The binder covers a surface of the peptidase A2 domain-containing protein from Alicyclobacillaceae where strands, loops and a little helix meet. Aromatic and aliphatic side chains form a hydrophobic patch there, with several aspartates and an arginine nearby.

Target sequence: MRIEYSNGLLLASLTITYRGQSKIIDRMAIDTGAAHTIIVSDAVDDIGIAFKIGDPINRSFGVGGTDYAFEKTVDSLKFGEFQMTSKQLDFGQIDWDINGLIGLDILIPGRFLIDLDTMDITNKID

The binder is a nanobody (VHH), with this starting sequence: QVQLQESGGGLVQPGGSLRLSCAASGFTSRRLIASWVRQAPGEGREWVSSIFLRGGRTYYDDSVKGRFTIARDNVKNTLYLLMDSLKSDDTAVYYCTTFIDTDSENTAKYVWGQGTQVTVSS

Computed backbone of the complex, before any changes:
Amino acid sequence: MRIEYSNGLLLASLTITYRGQSKIIDRMAIDTGAAHTIIVSDAVDDIGIAFKIGDPINRSFGVGGTDYAFEKTVDSLKFGEFQMTSKQLDFGQIDWDINGLIGLDILIPGRFLIDLDTMDITNKID
Amino acid sequence: QVQLQESGGGLVQPGGSLRLSCAASGFTSRRLIASWVRQAPGEGREWVSSIFLRGGRTYYDDSVKGRFTIARDNVKNTLYLLMDSLKSDDTAVYYCTTFIDTDSENTAKYVWGQGTQVTVSS
């Protein structure tokens, strides 16, 4: 899968499905310093991901430091050829012009290799 | 210590309007989310609306969308709920609540106000 290098960030796309509705979220920054993936809440309004009191509130780490996000479980997530079902994700705000951070909770289980010479990310299969 | 004081409740006719206020004081921790929750007699608490104080993103329960507006004044540390097109089933005690940030994992919590009565009757 191709990585875009822009403003010092490695950008890619992530697909999520929520209550039967799918969206491709572009401008997700690959962040090996983030323990958990976070998506900017404005990027998912159109598929009905919305805060409700009582939703878990998690502390997020990543580019730009820490902040708090609300948690939802999505039906499925696809990043490259890697797919997860019933994945808990964080939703919140990021001050940068990106739609979220792809963290170690995806990068490690997906066994991804980041090639900064070719600007590709691939998962180690076979 | 964060204190929340609601005001602006009262008796109003169906179709009428009210503006609720919630003044926040005494906090030493950053407030993250401010919310309105209501409770009718003999009922459980029902979420009404929330605002994320960073960025101003708002969310509403379906029963109040298009009729209620949540807003804030960060200078006065005041939360508002503008209620339009009031119905008899909006009758409840309205509570202000806020989710506060602490530096310790497991210490983030909701702080609650005392409530203000809203009665919608002809």

Residues are numbered sequentially along each chain, not by an antibody scheme. Every structure and every effect on binding described here comes from computation, not from experiment.

At the start, binder I33, W47, S50, F52 and Y59 gather around the target loop from A50 to I53. Binder L32 and D101 meet target Y68, while binder R30, R54 and R57 pair with target aspartates. Each mutant makes one substitution in the current lead, the best design so far, and is compared with it.

## Mutant 1: T107I

With T107I in CDR3, predicted affinity increases, and the mutant becomes the current lead. Neither threonine nor isoleucine holds a steady contact with the target, so the contacts do not explain the gain. Both side chains are β-branched, but isoleucine is larger and more hydrophobic, which might influence how the loop settles.

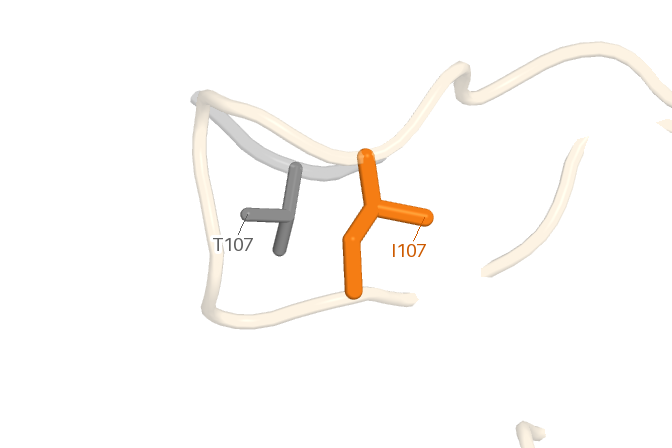
T107I, with the old binder laid onto the new pose, the old side chain gray and the new one orange; target residues, blue in close-ups, are too distant to appear here. The close-ups each come from a single predicted structure, whose polar contacts are dashed; only those that persist from model to model count as bonds in the text.

## Mutant 2: I33T

The CDR1 mutant I33T is expected to be a weaker binder, so isoleucine stays. Binder I33 rests against target F51 and I57, whereas threonine only grazes target I57. Threonine keeps the branching but is shorter and carries a hydroxyl, so it probably fills this hydrophobic spot less well.

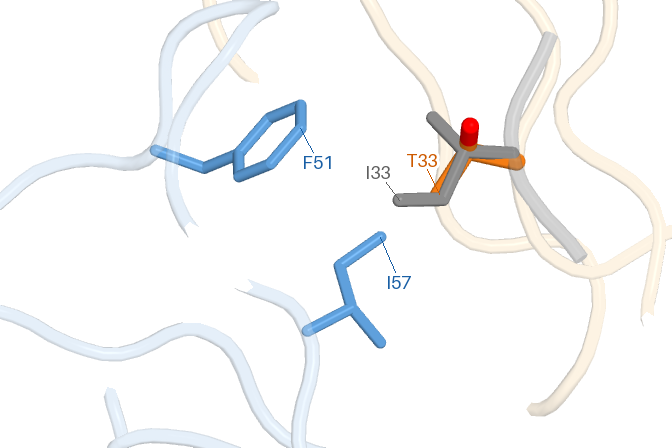
I33T beside target F51 and I57.

## Mutant 3: S35K

Predicted affinity decreases sharply with S35K in CDR1, and the substitution is dropped. The serine makes only light contact with target I53, and with lysine the complex cannot be modelled with confidence. A likely reason is that a long, charged side chain has neither room nor a partner so close to the hydrophobic patch.

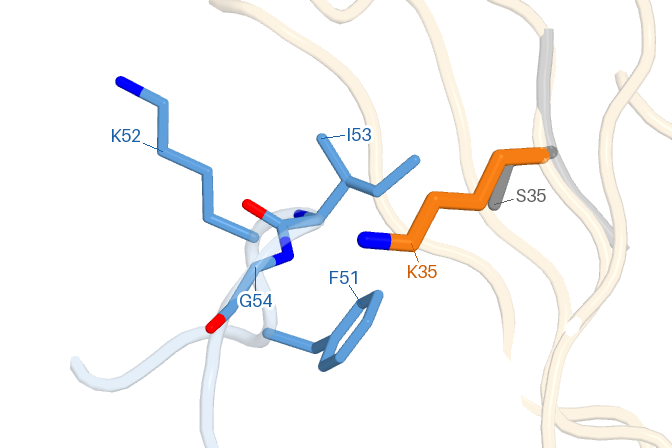
S35K laid onto the earlier design's pose, with target F51, K52, I53 and G54.

## Mutant 4: R57Q

R57Q in CDR2 leaves predicted affinity about the same, and the current lead is retained. The binder's arginine forms salt bridges with target D42 and D45. Glutamine gives these up and instead lies against target Q93, forming a hydrogen bond with it. The new interaction may offset the loss, since exposed salt bridges compete with water and often contribute only modestly.

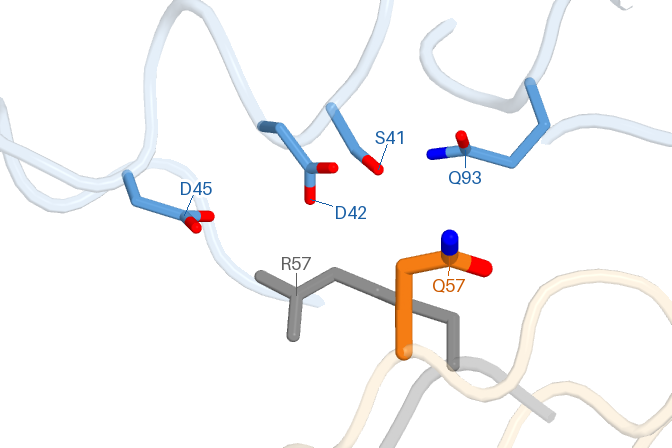
R57Q with target S41, D42, D45 and Q93.

## Mutant 5: Y59W

Y59W, also in CDR2, is expected to give a weaker binder and is not kept. Binder Y59 lies against target A50, F51 and F70 and hydrogen-bonds to target S41. Tryptophan preserves the packing but loses the hydrogen bond.

Other contacts shift too. Binder W47 leaves target K52, binder F52 trades target F51 for G92 and Q93, and binder W112 picks up target I53. The cost may come from the missing hydroxyl, from rearrangement around the larger ring, or from both.

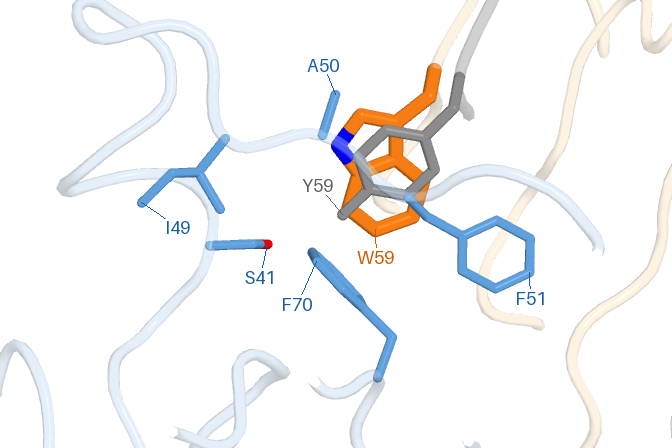
Y59W among target S41, I49, A50, F51 and F70.

## Mutant 6: R30F

R30F in CDR1 brings a large decrease in predicted affinity, so arginine remains. In this comparison binder R30 only brushes target Y68, although it pairs with target D67 in the starting model. The phenylalanine mutant has no reliable placement on the target. So light a contact hardly explains the loss, but a bulky, uncharged ring may be a poor match for a site near an aspartate.

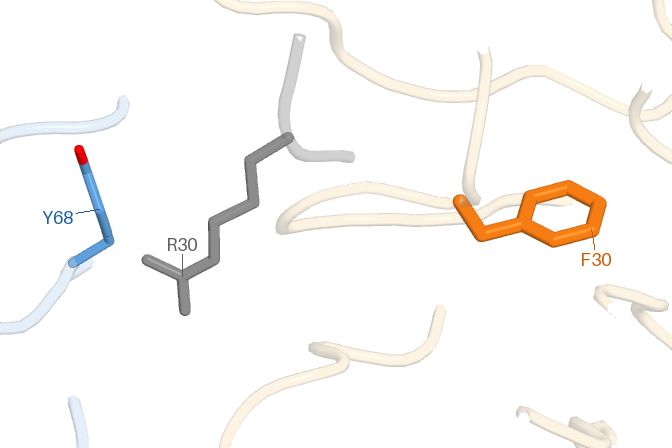
R30F laid onto the earlier design's pose, near target Y68.

## Mutant 7: R57K

The R57K mutant is expected to be a stronger binder and takes over as the current lead. Lysine keeps this CDR2 position's salt bridges to target D42 and D45, and it also packs against D42. Its slimmer, flexible side chain may fit the acidic site more closely than arginine's broad guanidinium group. Since neutral glutamine does about as well as arginine, fit seems to matter here, and not charge alone.

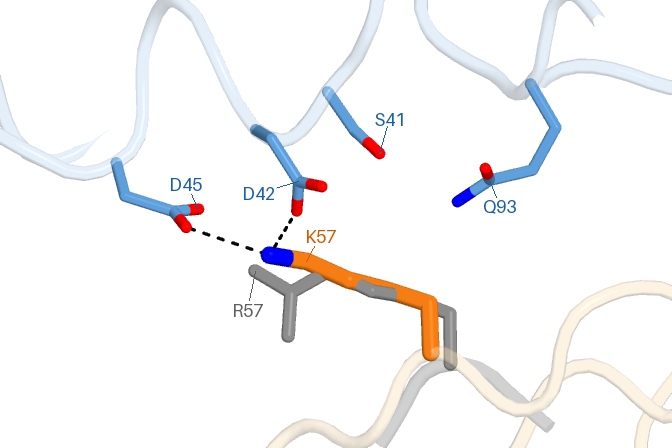
R57K with target S41, D42, D45 and Q93.

## Mutant 8: Y59L

With Y59L, predicted affinity decreases greatly, and tyrosine is retained. In the current lead, binder Y59 bonds to target S41 while its ring covers target A50, F51 and F70. The leucine mutant yields no trustworthy model of the complex. Leucine is hydrophobic but shorter, not flat and without a hydroxyl, which suggests that hydrophobicity alone is insufficient.

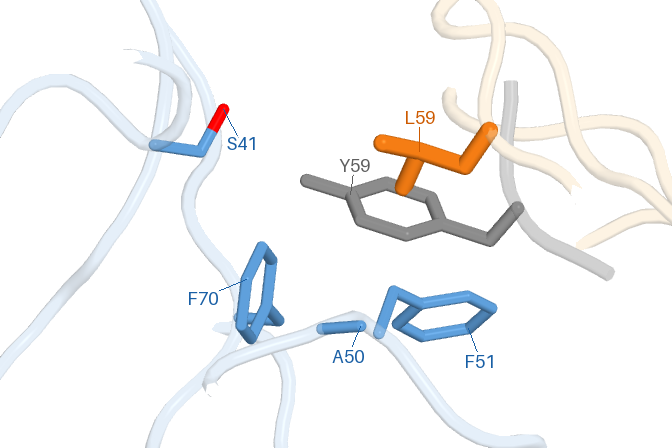
Y59L beside target S41, A50, F51 and F70.

## Mutant 9: D103Q

Predicted affinity is essentially unchanged by D103Q in CDR3, which is not carried forward. Binder D103 forms a salt bridge with target R59, whereas glutamine only just reaches that arginine. This ion pair apparently adds little: a contact can be present in a model without being important.

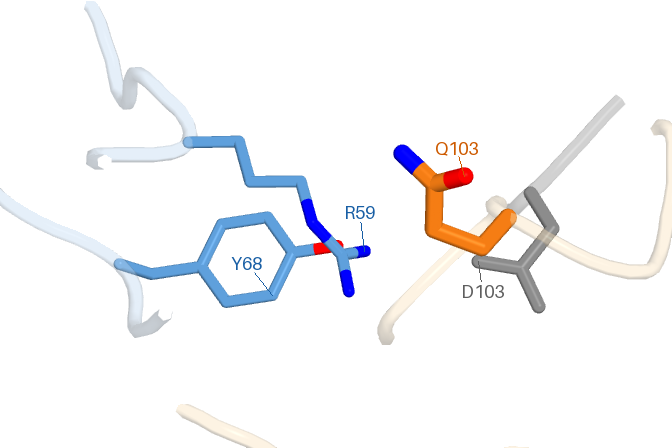
D103Q with target R59 and Y68.

## Mutant 10: R31I

The CDR1 mutant R31I is expected to bind about as well as the current lead, which stays in place. Neither side chain engages the target steadily. That fits the tolerance of so large a chemical change, from long and charged to branched and hydrophobic.

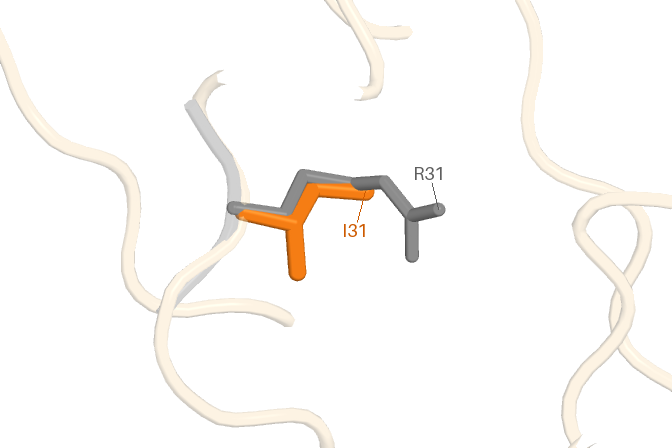
R31I, with no target residue near enough to be drawn.

## Mutant 11: R30S

Predicted affinity decreases with R30S, and the mutant is set aside. In the current lead, binder R30 forms a salt bridge with target D67, while serine makes no lasting contact. A short, neutral side chain presumably lacks both the reach and the charge to benefit from that aspartate.

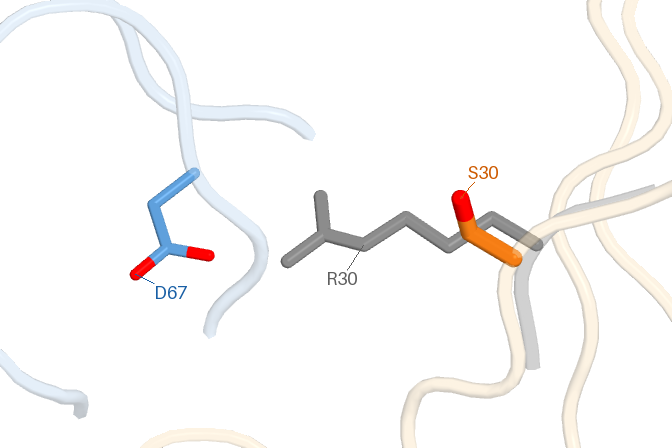
R30S near target D67.

## Mutant 12: Y59I

Y59I is expected to make a far weaker binder and is discarded. The tyrosine's hydrogen bond to target S41 and its packing against target A50, F51 and F70 give way to an uncertain binding arrangement. Isoleucine fares like leucine, so the trouble probably lies in losing the phenol ring, wherever the replacement branches.

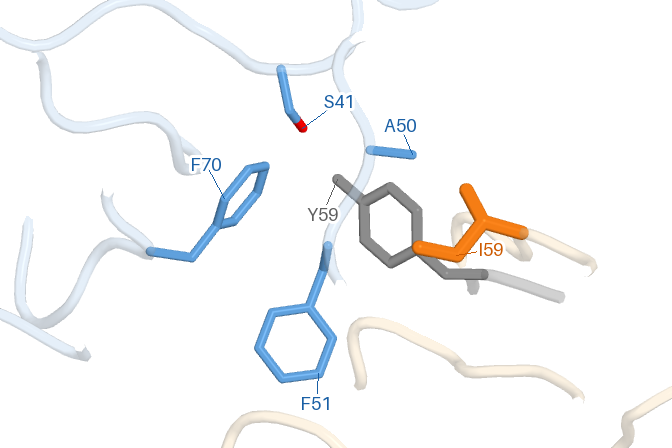
Y59I with target S41, A50, F51 and F70.

## Mutant 13: F52N

A steep decrease in predicted affinity follows F52N in CDR2, so phenylalanine stays. Binder F52 sits against target F51 and F70 in an aromatic cluster. With asparagine, the binder cannot be positioned confidently. A small polar amide probably cannot replace the broad nonpolar face that the ring offers these residues.

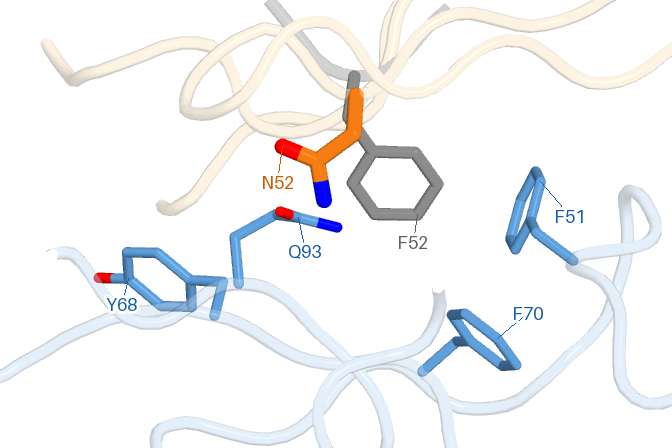
F52N among target F51, Y68, F70 and Q93.

## Mutant 14: R30K

R30K makes no appreciable difference to predicted affinity, and the current lead keeps its arginine. The salt bridge to target D67 disappears, and lysine finds no steady partner in its place. Serine also loses that bridge but fares worse, and phenylalanine much worse. Together, these mutants suggest that a long, positively charged side chain in this area matters more than a fixed ion pair.

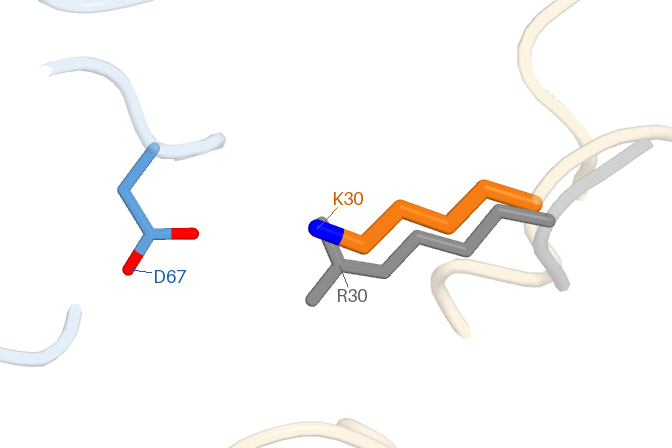
R30K near target D67.

## Mutant 15: D101G

The CDR3 mutant D101G is expected to be a much weaker binder and is not adopted. Binder D101 forms a salt bridge with target R59, and it both hydrogen-bonds to and leans on target Y68. Glycine retains only a glancing contact with Y68, and new packing of binder F99 against that tyrosine does not compensate. The lost polar interactions are a plausible cause, though glycine may also loosen the loop. Note the contrast with binder D103, which pairs with the same arginine yet tolerates losing its charge.

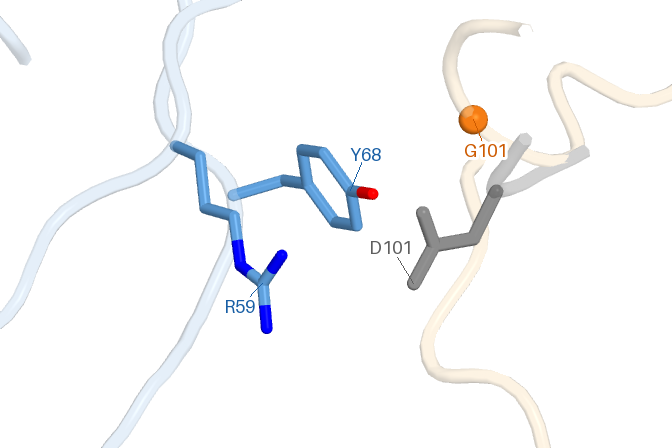
D101G beside target R59 and Y68.

## Mutant 16: Y59M

Predicted affinity decreases markedly with Y59M, leaving the current lead as it is. No dependable complex emerges to compare with tyrosine's contacts at target S41, A50, F51 and F70. Even a flexible hydrophobic chain seems unable to stand in for the ring. Tryptophan is the least damaging replacement tried, which points to aromatic packing as the main need, with tyrosine's size or hydroxyl adding to it.

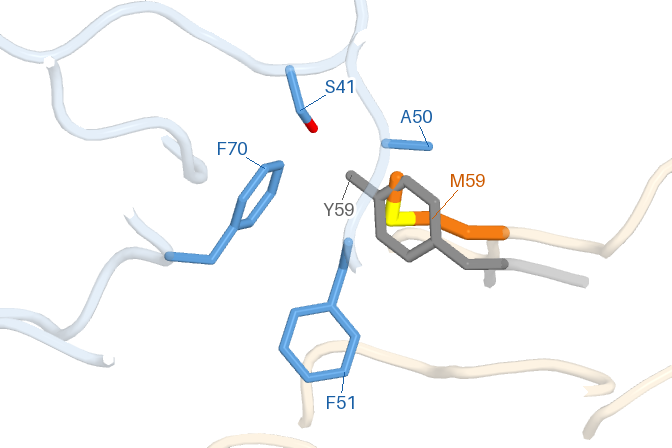
Y59M with target S41, A50, F51 and F70.

## Mutant 17: L32I

With L32I in CDR1, predicted affinity increases, and this mutant becomes the current lead. Leucine and isoleucine both rest against target Y68, so the contacts alone do not account for the difference. Moving the branch closer to the backbone may improve the fit against the ring or steady the loop.

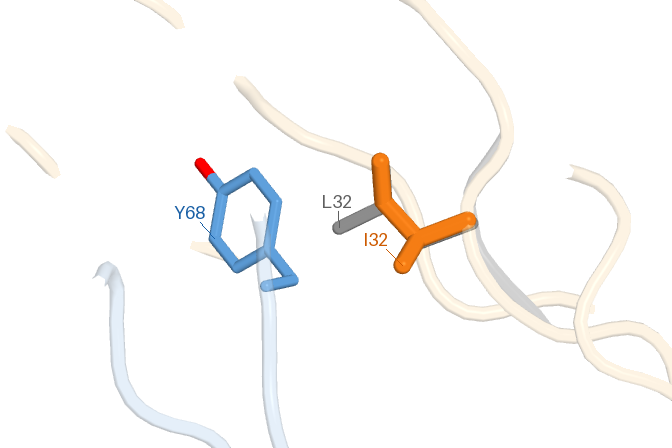
L32I beside target Y68.

## The final design

The best design overall is T107I+R57K+L32I. It is expected to be a far stronger binder than the starting nanobody, and its interface is predicted with confidence.

Final sequence: QVQLQESGGGLVQPGGSLRLSCAASGFTSRRIIASWVRQAPGEGREWVSSIFLRGGKTYYDDSVKGRFTIARDNVKNTLYLLMDSLKSDDTAVYYCTTFIDTDSENIAKYVWGQGTQVTVSS

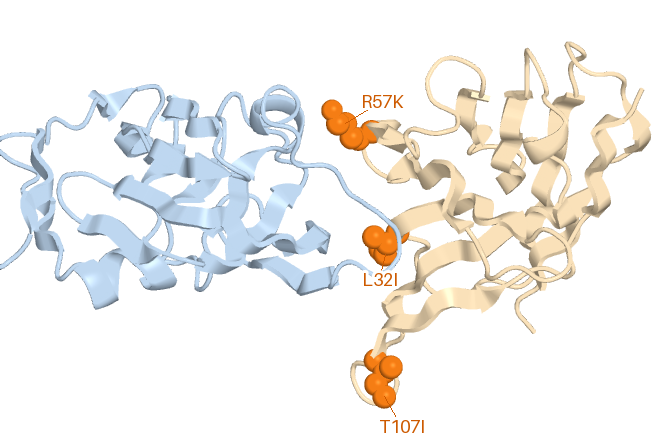
The whole final complex, with the target pale blue, the binder pale orange and the side chains changed by T107I+R57K+L32I as orange spheres.

## What this target wants from a binder

The predictions favor an aromatic and aliphatic core over target F51, I57 and F70. Among the residues tried, that means phenylalanine at binder position 52, tyrosine at 59 and isoleucine at 33. Binder W47, S50, F99 and Y110 extend this packing, though their importance is untested.

Around the core, the models favor isoleucine at binder position 32 against target Y68, and aspartate at binder position 101 to engage target Y68 and R59. Lysine does best at binder position 57, facing target D42 and D45, and either arginine or lysine suits binder position 30 near target D67. Binder R54, also untested, pairs with target D67 and D95. Isoleucine is preferred to threonine at binder position 107 without any steady contact, while binder positions 31 and 103 tolerate the substitutions tried.

The predictions argue against removing the binder's rings at 52 or 59, enlarging the ring at 59, making 33 smaller and polar, placing a long charged side chain at 35, giving up the positive charge at 30, or stripping the side chain from 101. Where the binder already touches the target, the predicted gains come from conservative substitutions that keep the chemistry and adjust the shape.